# An antibody Fv against the iron transporter FeoC

The surface of FeoC that this antibody covers centres on a helical stretch, with acidic side chains at one end, small and hydrophobic ones in the middle, and basic ones at the other end. Neighbouring strands add a mostly nonpolar patch. All structures and changes in binding described here come from computation, not measurement.

Target sequence: MIISELKEYIQQHQGVSRDELARHFALSEDGVEAMLGIWIRKGKLSQTIELDKRRNIRKIRYHWNEPDQIPLTIIQ

Starting design: VH: QVQLQQSGAELMKPGASVKISCKATGYSFIFYTIEWVKQRPGHGLEWIGEIEALENDIHYNEKFKGKATFTADKSSNTAYMQLSSLTSEDSAVYYCARFNGGRFGAMDYWGQGTSVTVSS VL: DIKMTQSPSSMYASLGERVTITCKASQDISNYLNWFQQKPGKSPKTLIYRASFLFDGVPSRFSGSGSGQDYSLTISSLEYEDMGIYYCLQTYKYPWTFGSGTKLEIK

The two are predicted to dock like this:
């Protein structure tokens, strides 16, 4: 399943961006975010939201959590 | 375009059950959670609970356990809420809404609402 | 459950006025705070997510601020179409809980 492939890719490429995942799997960025949103909500995945000077989203990066890790959404 | 289309208004007798539908179009239904919300006339909004169809993951507000039951049909992209043992306290407008767990962490689209009226 | 205390419960304001609505959580909700607008006879429309970010298509006169337990929604210059009821919602911890609403009327 594409969700399992996304998981494995993130685990191997910690900090991978939404746009890189979209390109790699031939998905839209919104589609990637939707699929990963389930894991973010369940605490399995953390995200870092990088903003530009105008507070627009420049990048979203993902980190697969260790079993005991507290899930985070970091806005920089 | 994302749309949540709810079933029509219901007039119900006390003690009956009603099943409200929420049909999703314009997005991949299984990757978003559907939230159910109650609004009584002149009252605020109450969260009833949610269903996520990918893993059939369901959470109820404890206040509504035994009252509300959620199901989803992946083939028709439709979520359902059944309300049982209806009383006048169940007379309300019921909304479904899509929850986006990505960067939003928020309900991003709402259905038009379903009015349920329970006669005395 | 996390209690959301929203104020004021209602208010009257003139066109062009700056309007501020507040929402206080009973505990830290780490900016998992959303603002909704509900116009008369319509379903709710989400305005702001993560305390301070506007949804696409929401006019720039709306802004959100705050952190921890204390959050605000501001309309920089009130327009006729802004009349309605405004709600905050926390999505930090189950069950999700709404503020009681602020009815905004144009005088």
């Amino acid at each position: 399943m594409i969700i399992s492939e996304l998981k494995e890719y993130i685990q191997q490429h910690q900090g991978v961006s939404r746009d890189e995942l979209a390109r790699h799997f031939a998905l839209s960025e919104d589609g990637v975010e939707a699929m990963l949103g389930i894991w973010i909500r369940k605490g399995k995945l953390s995200q870092t939201i990088e903003l530009d000077k105008r507070r627009n989203i420049r990048k979203i990066r993902y980190h697969w959590n260790e079993p005991d890790q507290i899930p985070l959404t970091i806005i920089q | 375009q994302v749309q949540l289309q709810q079933s029509g208004a219901e007039l119900m007798k006390p003690g009956a059950s009603v099943k409200i539908s929420c049909k999703a179009t314009g997005y991949s239904f299984i990757f978003y959670t559907i939230e159910w919300v109650k609004q009584r006339p002149g009252h605020g909004l109450e969260w009833i609970g949610e269903i996520e169809a990918l893993e059939n993951d369901i959470h109820y507000n404890e206040k509504f356990k035994g009252k509300a039951t959620f199901t989803a049909d992946k083939s028709s992209n439709t979520a359902y809420m059944q309300l049982s043992s209806l009383t006048s306290e169940d007379s309300a407008v019921y909304y479904c809404a899509r929850f986006n767990g990505g960067r939003f962490g928020a309900m991003d689209y709402w259905g038009q609402g379903t009015s349920v009226t329970v006669s005395s | 459950d996390i209690k959301m205390t929203q104020s004021p419960s209602s208010m009257y304001a003139s066109l062009g006025e700056r309007v501020t609505i507040t929402c206080k959580a009973s505990q830290d909700i780490s900016n998992y705070l959303n603002w909704f607008q509900q116009k008369p006879g319509k379903s709710p429309k989400t305005l702001i997510y993560r305390a301070s970010f506007l949804f696409d298509g929401v006019p720039s006169r709306f802004s959100g601020s705050g952190s921890g337990q204390d959050y605000s929604l501001t309309i920089s210059s009130l327009e006729y179409e802004d009349m309605g009821i405004y709600y905050c919602l926390q999505t930090y911890k189950y069950p999700w809980t709404f503020g009681s609403g602020t009815k905004l009327e144009i005088k």

HC and LC denote the binder's heavy and light chains, each numbered sequentially. Each mutant is made from, and compared with, the best design so far, called the working design.

## CDR-L2 and the central loops

The first mutant combines LC S52K, F53L and W96E, and predicted affinity decreases. In the starting design, LC Ser52 hydrogen-bonds to target Arg55, LC Phe53 rests on target Leu51 and Ile75, and LC Trp96 lies against target Arg41. The mutant cannot be placed reliably, so its contacts are unknown. A lysine facing an arginine and the loss of two aromatic side chains are all plausible costs.

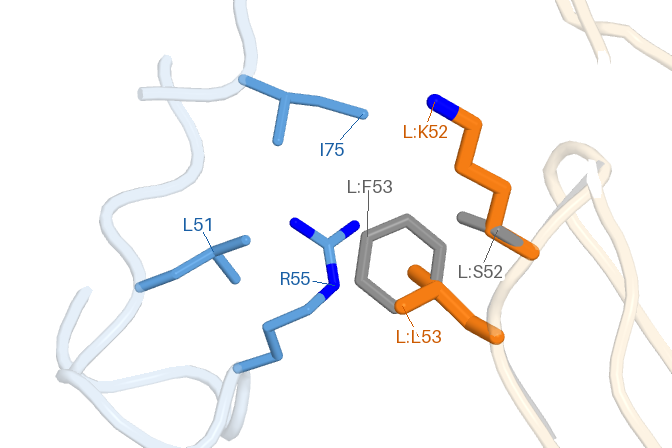
LC F53L and S52K near target Leu51, Arg55 and Ile75, overlaid on the earlier pose, with old side chains gray, new ones orange and target residues blue. The close-ups each come from a single predicted structure, whose polar contacts are dashed; some don't hold up in repeat predictions, and the text doesn't count them.

Together, HC T33R, E52K and G101D are predicted to destabilize the complex. HC Thr33 hydrogen-bonds to target Arg41, HC Glu52 forms a salt bridge with target Lys42, and HC Gly101 skims target Gly37 and Ile40. No dependable pose emerges. Two new positive charges facing basic residues suggest repulsion, though the aspartate could also contribute.

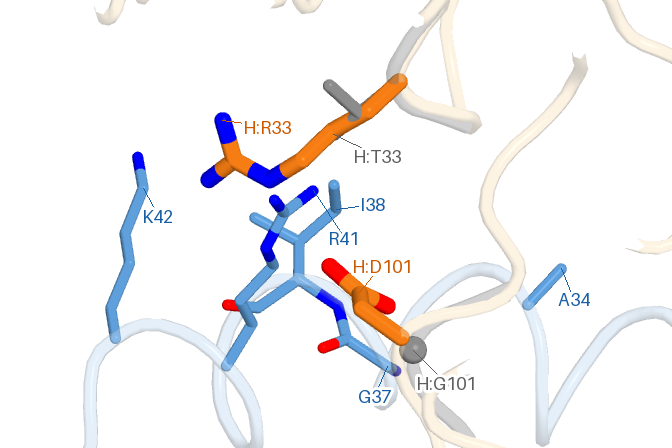
HC G101D and T33R near target Gly37, Ile38, Arg41 and Lys42, overlaid on the earlier pose.

With HC G102Y, the modelled interaction gets weaker. This CDR-H3 glycine hydrogen-bonds through its backbone to target Gln47. The mutant's placement is uncertain, but a tyrosine may crowd the site or disfavor a backbone shape that glycine adopts easily.

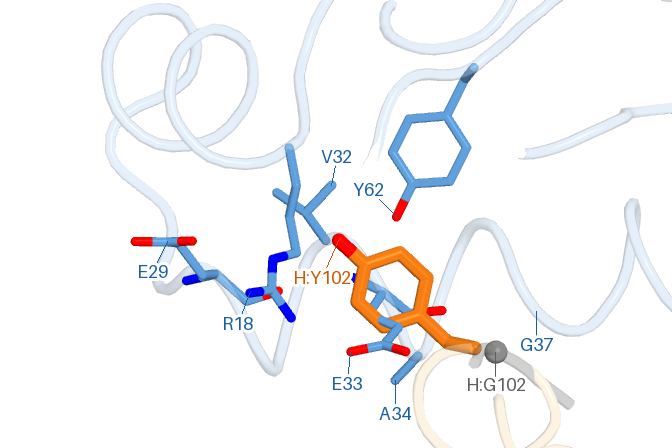
HC G102Y near target Arg18, Glu33 and Gly37, overlaid on the earlier pose.

## CDR-H1 and the middle of the helix

HC F31N reduces predicted binding. The phenylalanine covers target Ala34 and Met35, a nonpolar spot on the helix. Asparagine is smaller and polar, so it probably makes a poor cover, although the model is too uncertain to show new contacts.

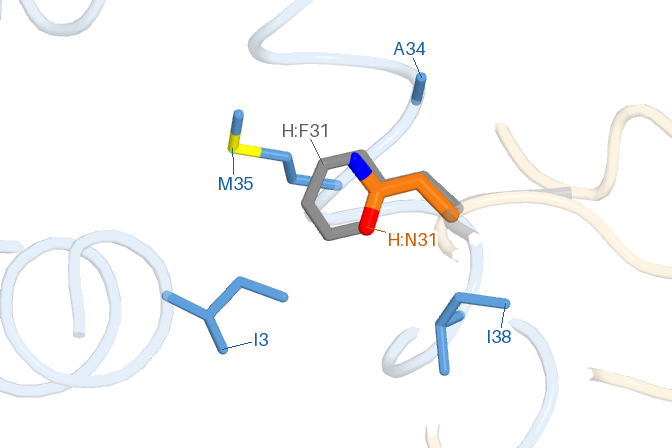
HC F31N near target Ile3, Ala34, Met35 and Ile38, overlaid on the earlier pose.

At the same position, HC F31V lowers predicted affinity, again without a trustworthy pose. Valine is hydrophobic but short. Taken with the asparagine result, this suggests that covering target Ala34 and Met35 takes the reach or flat face of a ring.

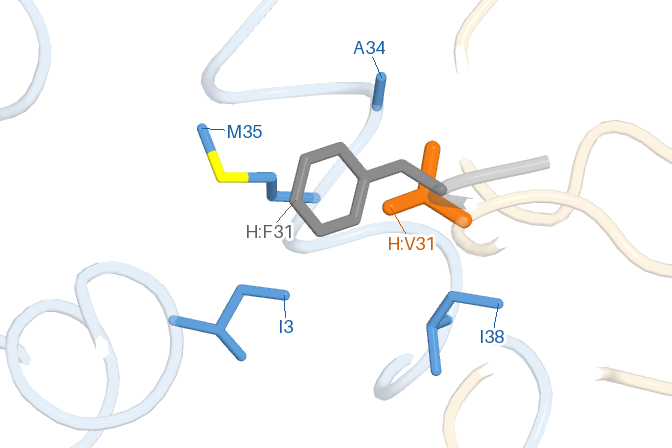
HC F31V near target Ile3, Ala34, Met35 and Ile38.

## Around target Arg41 and the interface margins

The next mutant carries HC F99H, HC F104L and LC Y94R, and the modelled interaction weakens. HC Phe99 lies against target Arg41 and LC Tyr94 hydrogen-bonds to it, while HC Phe104 has no regular partner on the target. The mutant's binding mode is unresolved. Disturbing the aromatic surroundings of Arg41 and adding a like charge could explain the loss, but the edits cannot be separated.

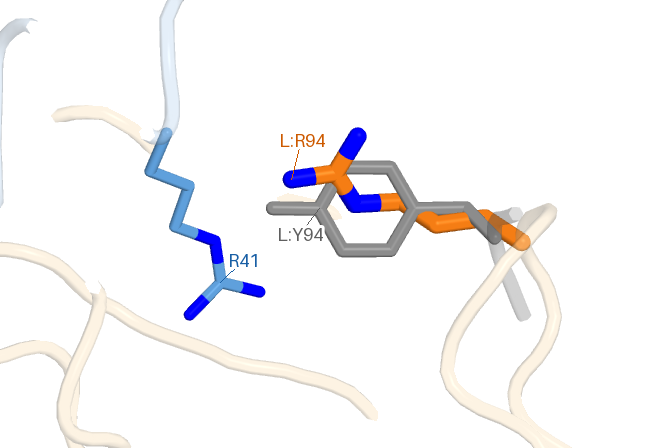
LC Y94R beside target Arg41.

For HC N56G, in CDR-H2, predicted affinity increases. Neither asparagine nor glycine keeps a contact with the target, but the neighbours gain: HC Glu52 now packs against target Lys42, and HC Glu55 adds a salt bridge to target Lys44. Glycine may let the loop turn so that its acidic side chains meet the lysines better. This mutant becomes the working design.

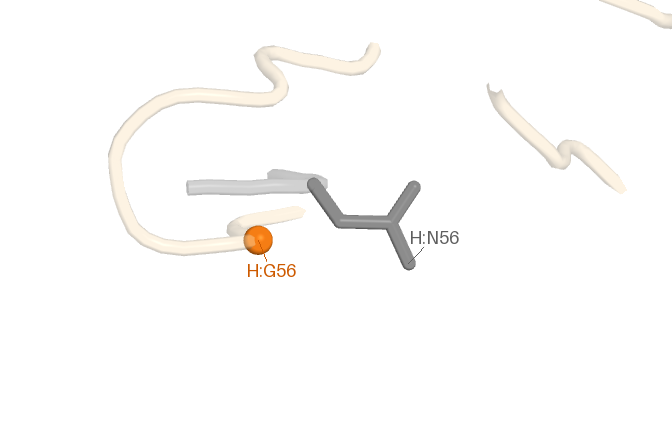
HC N56G, with no target residue close enough to draw.

HC S28A leaves predicted binding essentially unchanged. Both serine and alanine at this CDR-H1 position stay clear of the target. A distant contact appears between LC Phe53 and target Arg55, with no evident benefit, and the edit is not kept.

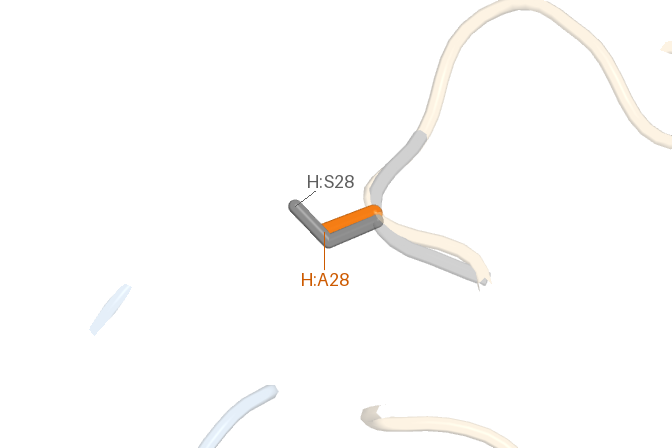
HC S28A, with no target residue close enough to draw.

## The strand patch and the basic end of the helix

LC R50K is predicted to destabilize the complex. The CDR-L2 arginine rests against target Thr73, and the lysine mutant has no well-defined pose. Since the charge is preserved, the difference may lie in side-chain shape or hydrogen bonding.

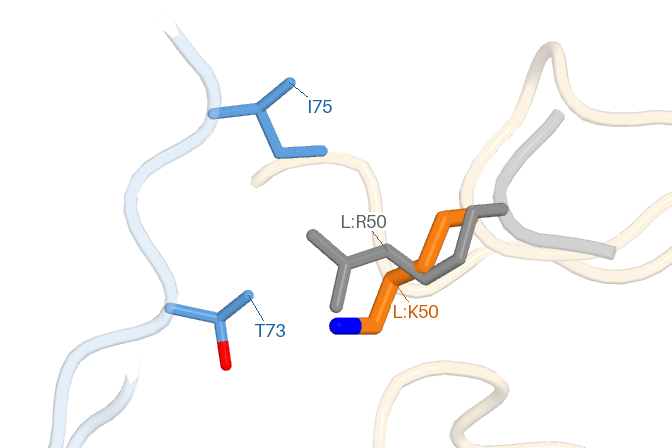
LC R50K near target Thr73 and Ile75.

When HC E55S, D57W and G102Y are combined, predicted affinity decreases sharply. HC Glu55 pairs with target Lys42 and Lys44, HC Asp57 pairs with Lys42, and the backbone of HC Gly102 bonds to target Gln47. The mutant cannot be positioned with confidence. G102Y is already unfavorable alone, and removing two acids from beside the lysines probably adds to the cost.

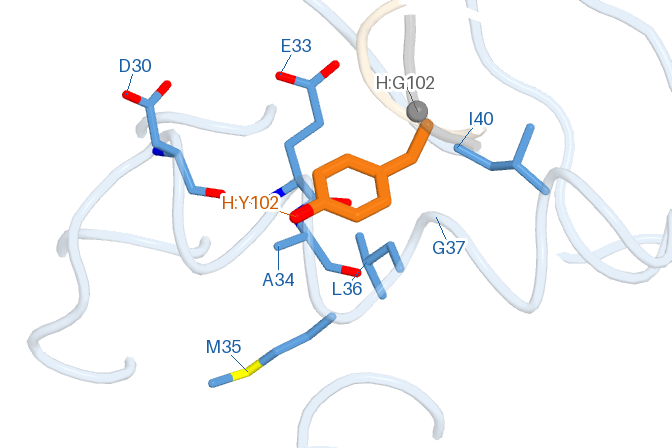
HC G102Y near target Glu33, Ala34, Gly37 and Ile40, overlaid on the earlier pose.

With LC R50N, predicted binding stays about the same. Asparagine only grazes target Thr73 and Ile75, and HC Phe31 loses its contact with target Ala34. Neither positive charge nor close packing seems essential at LC position 50, and the contacts do not explain why lysine fares worse than asparagine. The working design keeps its arginine.

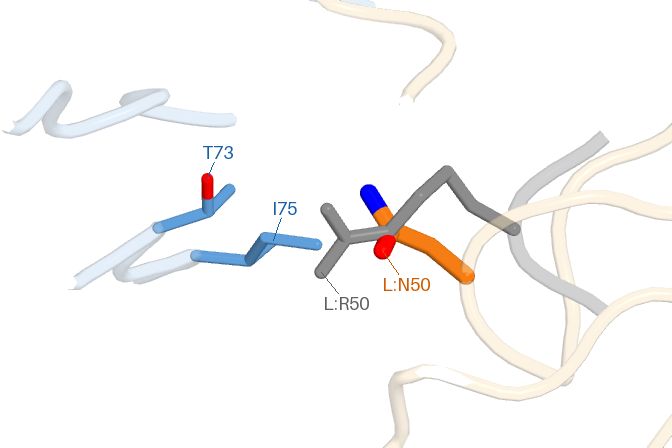
LC R50N near target Thr73 and Ile75.

LC Y94D makes the modelled interaction much weaker. The CDR-L3 tyrosine hydrogen-bonds to target Arg41, and the mutant yields no reliable pose. An acid might seem a natural partner for arginine, but aspartate may be too short to reach it and lacks the ring that helps enclose it.

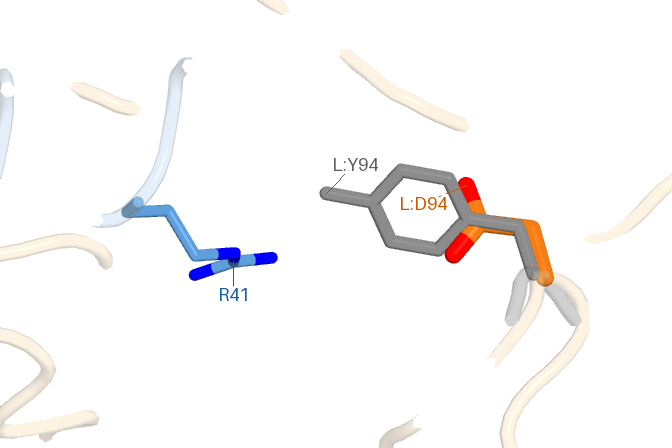
LC Y94D beside target Arg41, overlaid on the earlier pose.

## CDR-H3 and its neighbours along the helix

The combination of HC T33P, N100Y and G105Y is predicted to stabilize the complex greatly. Beforehand, HC Thr33 only brushes target Ile38 and Arg41, and HC Asn100 and Gly105 make no lasting contact. Now HC Pro33 and Tyr105 both press against Arg41, while HC Tyr100 lies on target Glu33 and hydrogen-bonds to it and to target Asp30. HC Arg103 also gains a salt bridge to Asp30.

In exchange, HC Glu35 loses its salt bridge to target Arg41, and HC Glu52 lets go of target Lys42. The added packing and hydrogen bonds apparently outweigh these losses, though no single edit can be credited. All three enter the working design.

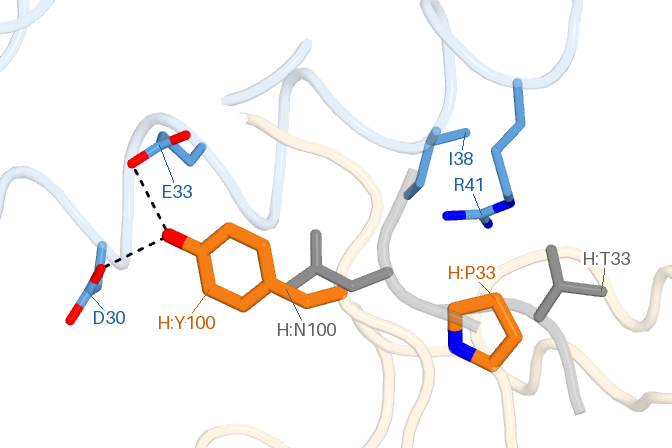
HC N100Y and T33P near target Asp30, Glu33, Ile38 and Arg41.

After LC W96L, predicted binding is improved. By this stage the tryptophan no longer holds a contact with the target, and leucine makes only a glancing one with target Arg41. Elsewhere, HC Pro33 gains packing on target Ile38, and HC Glu52 recovers its packing and salt bridge with target Lys42. HC Phe31 and Tyr32 lose target Ala34, and HC Tyr100 loses its bond to target Asp30. The smaller side chain may give the helix room to settle differently. The edit is carried forward.

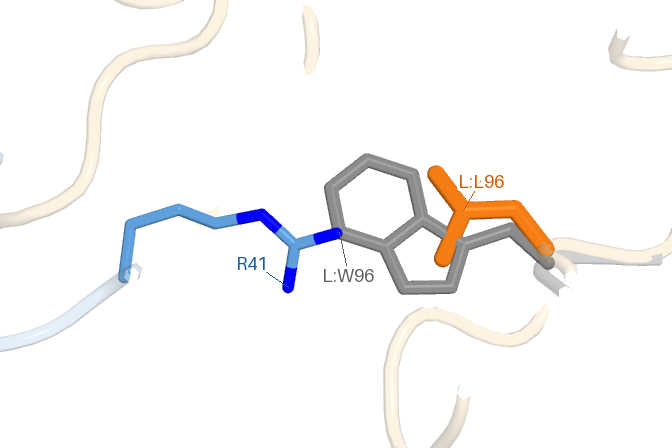
LC W96L beside target Arg41, with the earlier binder overlaid on the new pose.

HC Y100F decreases predicted affinity. Phenylalanine still packs against target Glu33 and adds contact with target Ala34, but it cannot make the tyrosine's hydrogen bond to Glu33. HC Tyr32 regains Ala34, while HC Pro33 loses its packing on target Arg41. Since only the hydroxyl is removed, that hydrogen bond is likely to matter.

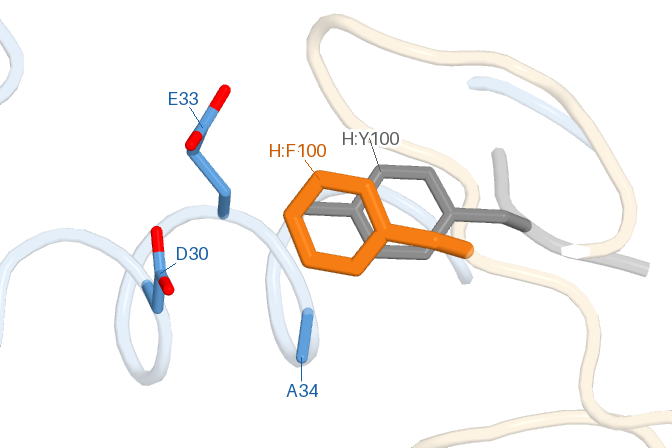
HC Y100F near target Asp30, Glu33 and Ala34.

The modelled interaction gets far weaker with HC Y105P. In the working design, this tyrosine packs against target Ile40 and Arg41 and hydrogen-bonds to the arginine. The mutant's pose is undetermined, but proline offers neither the aromatic face nor the hydroxyl, and it may also distort CDR-H3.

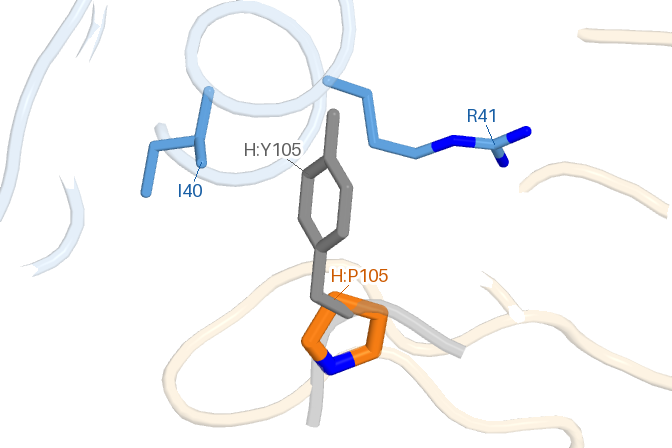
HC Y105P near target Ile40 and Arg41.

HC Y100R strongly reduces predicted binding. Tyrosine supplies both packing and a hydrogen bond at target Glu33. Arginine could in principle pair with that glutamate, yet no credible pose is found. Together with the phenylalanine result, this suggests the site prefers a ring with a hydroxyl to a flexible positive charge.

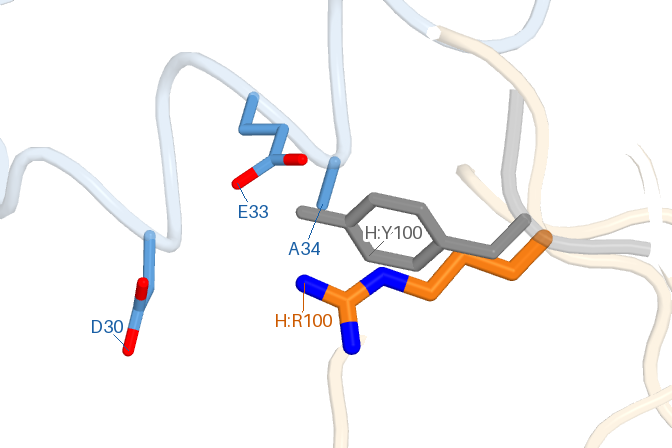
HC Y100R near target Asp30, Glu33 and Ala34.

HC F99E is predicted to destabilize the complex severely. The phenylalanine lies against target Arg41, where its ring could engage the positive charge, and the mutant's arrangement remains unclear. As at LC position 94, an acid fails to substitute for an aromatic residue, perhaps because it is costly to bury next to existing acids such as HC Glu50.

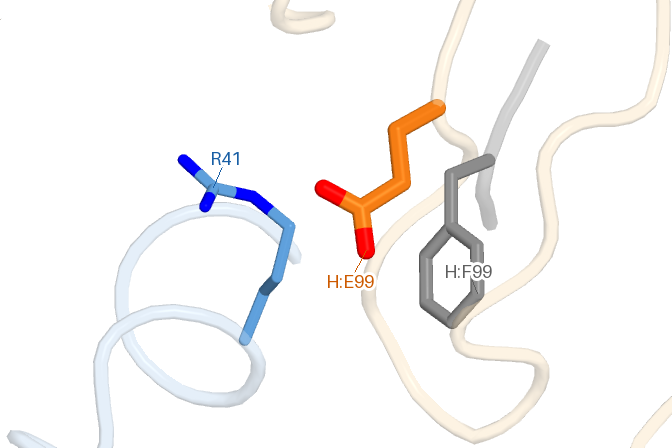
HC F99E beside target Arg41.

## The whole interface

The best design overall carries HC T33P, N56G, N100Y and G105Y with LC W96L. Its predicted affinity is far higher than that of the starting design, and its interface is modelled with confidence.

Final design: VH: QVQLQQSGAELMKPGASVKISCKATGYSFIFYPIEWVKQRPGHGLEWIGEIEALEGDIHYNEKFKGKATFTADKSSNTAYMQLSSLTSEDSAVYYCARFYGGRFYAMDYWGQGTSVTVSS VL: DIKMTQSPSSMYASLGERVTITCKASQDISNYLNWFQQKPGKSPKTLIYRASFLFDGVPSRFSGSGSGQDYSLTISSLEYEDMGIYYCLQTYKYPLTFGSGTKLEIK

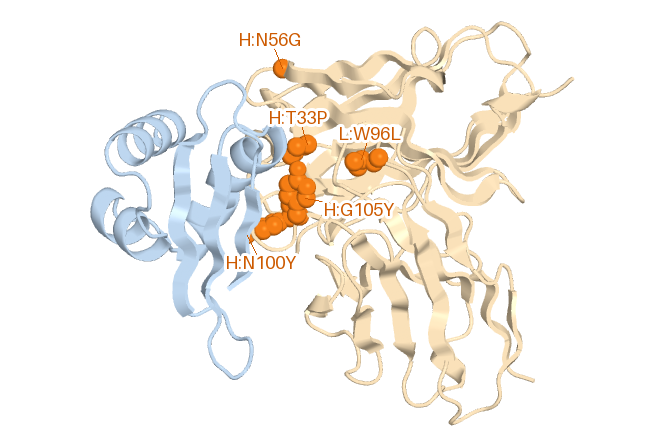
The final complex, with the target pale blue, the binder pale orange and side chains that differ from the start shown as orange spheres.

## What FeoC wants from a binder

The predictions favor enclosing target Arg41 with rings: HC Phe99, Tyr105 and Pro33 and LC Tyr94, with HC Glu50 supplying a salt bridge. Nearby, at LC position 96, they prefer leucine to tryptophan. Target Lys42 is met by HC Glu52, Glu55 and Asp57, apparently helped by glycine at HC position 56.

At the acidic end of the helix, the favored design holds target Glu33 with HC Arg103 and Tyr100, where both ring and hydroxyl seem useful. HC position 31 suits a large aromatic residue, which covers target Ile3 and Met35, and HC position 102 is best left as glycine for its backbone bond to target Gln47. LC Phe53 covers target Leu51 and Ile75, though it is never tested alone.

The predictions disfavor replacing the aromatic residues at this interface's main contact points with charged ones, even when the charge complements the target, and they disfavor shrinking HC Phe31, enlarging HC Gly102 or placing proline at HC position 105. Adding positive charge near target Arg41 and Lys42, or stripping the acids from CDR-H2, also looks unwise, although that evidence comes only from combined edits.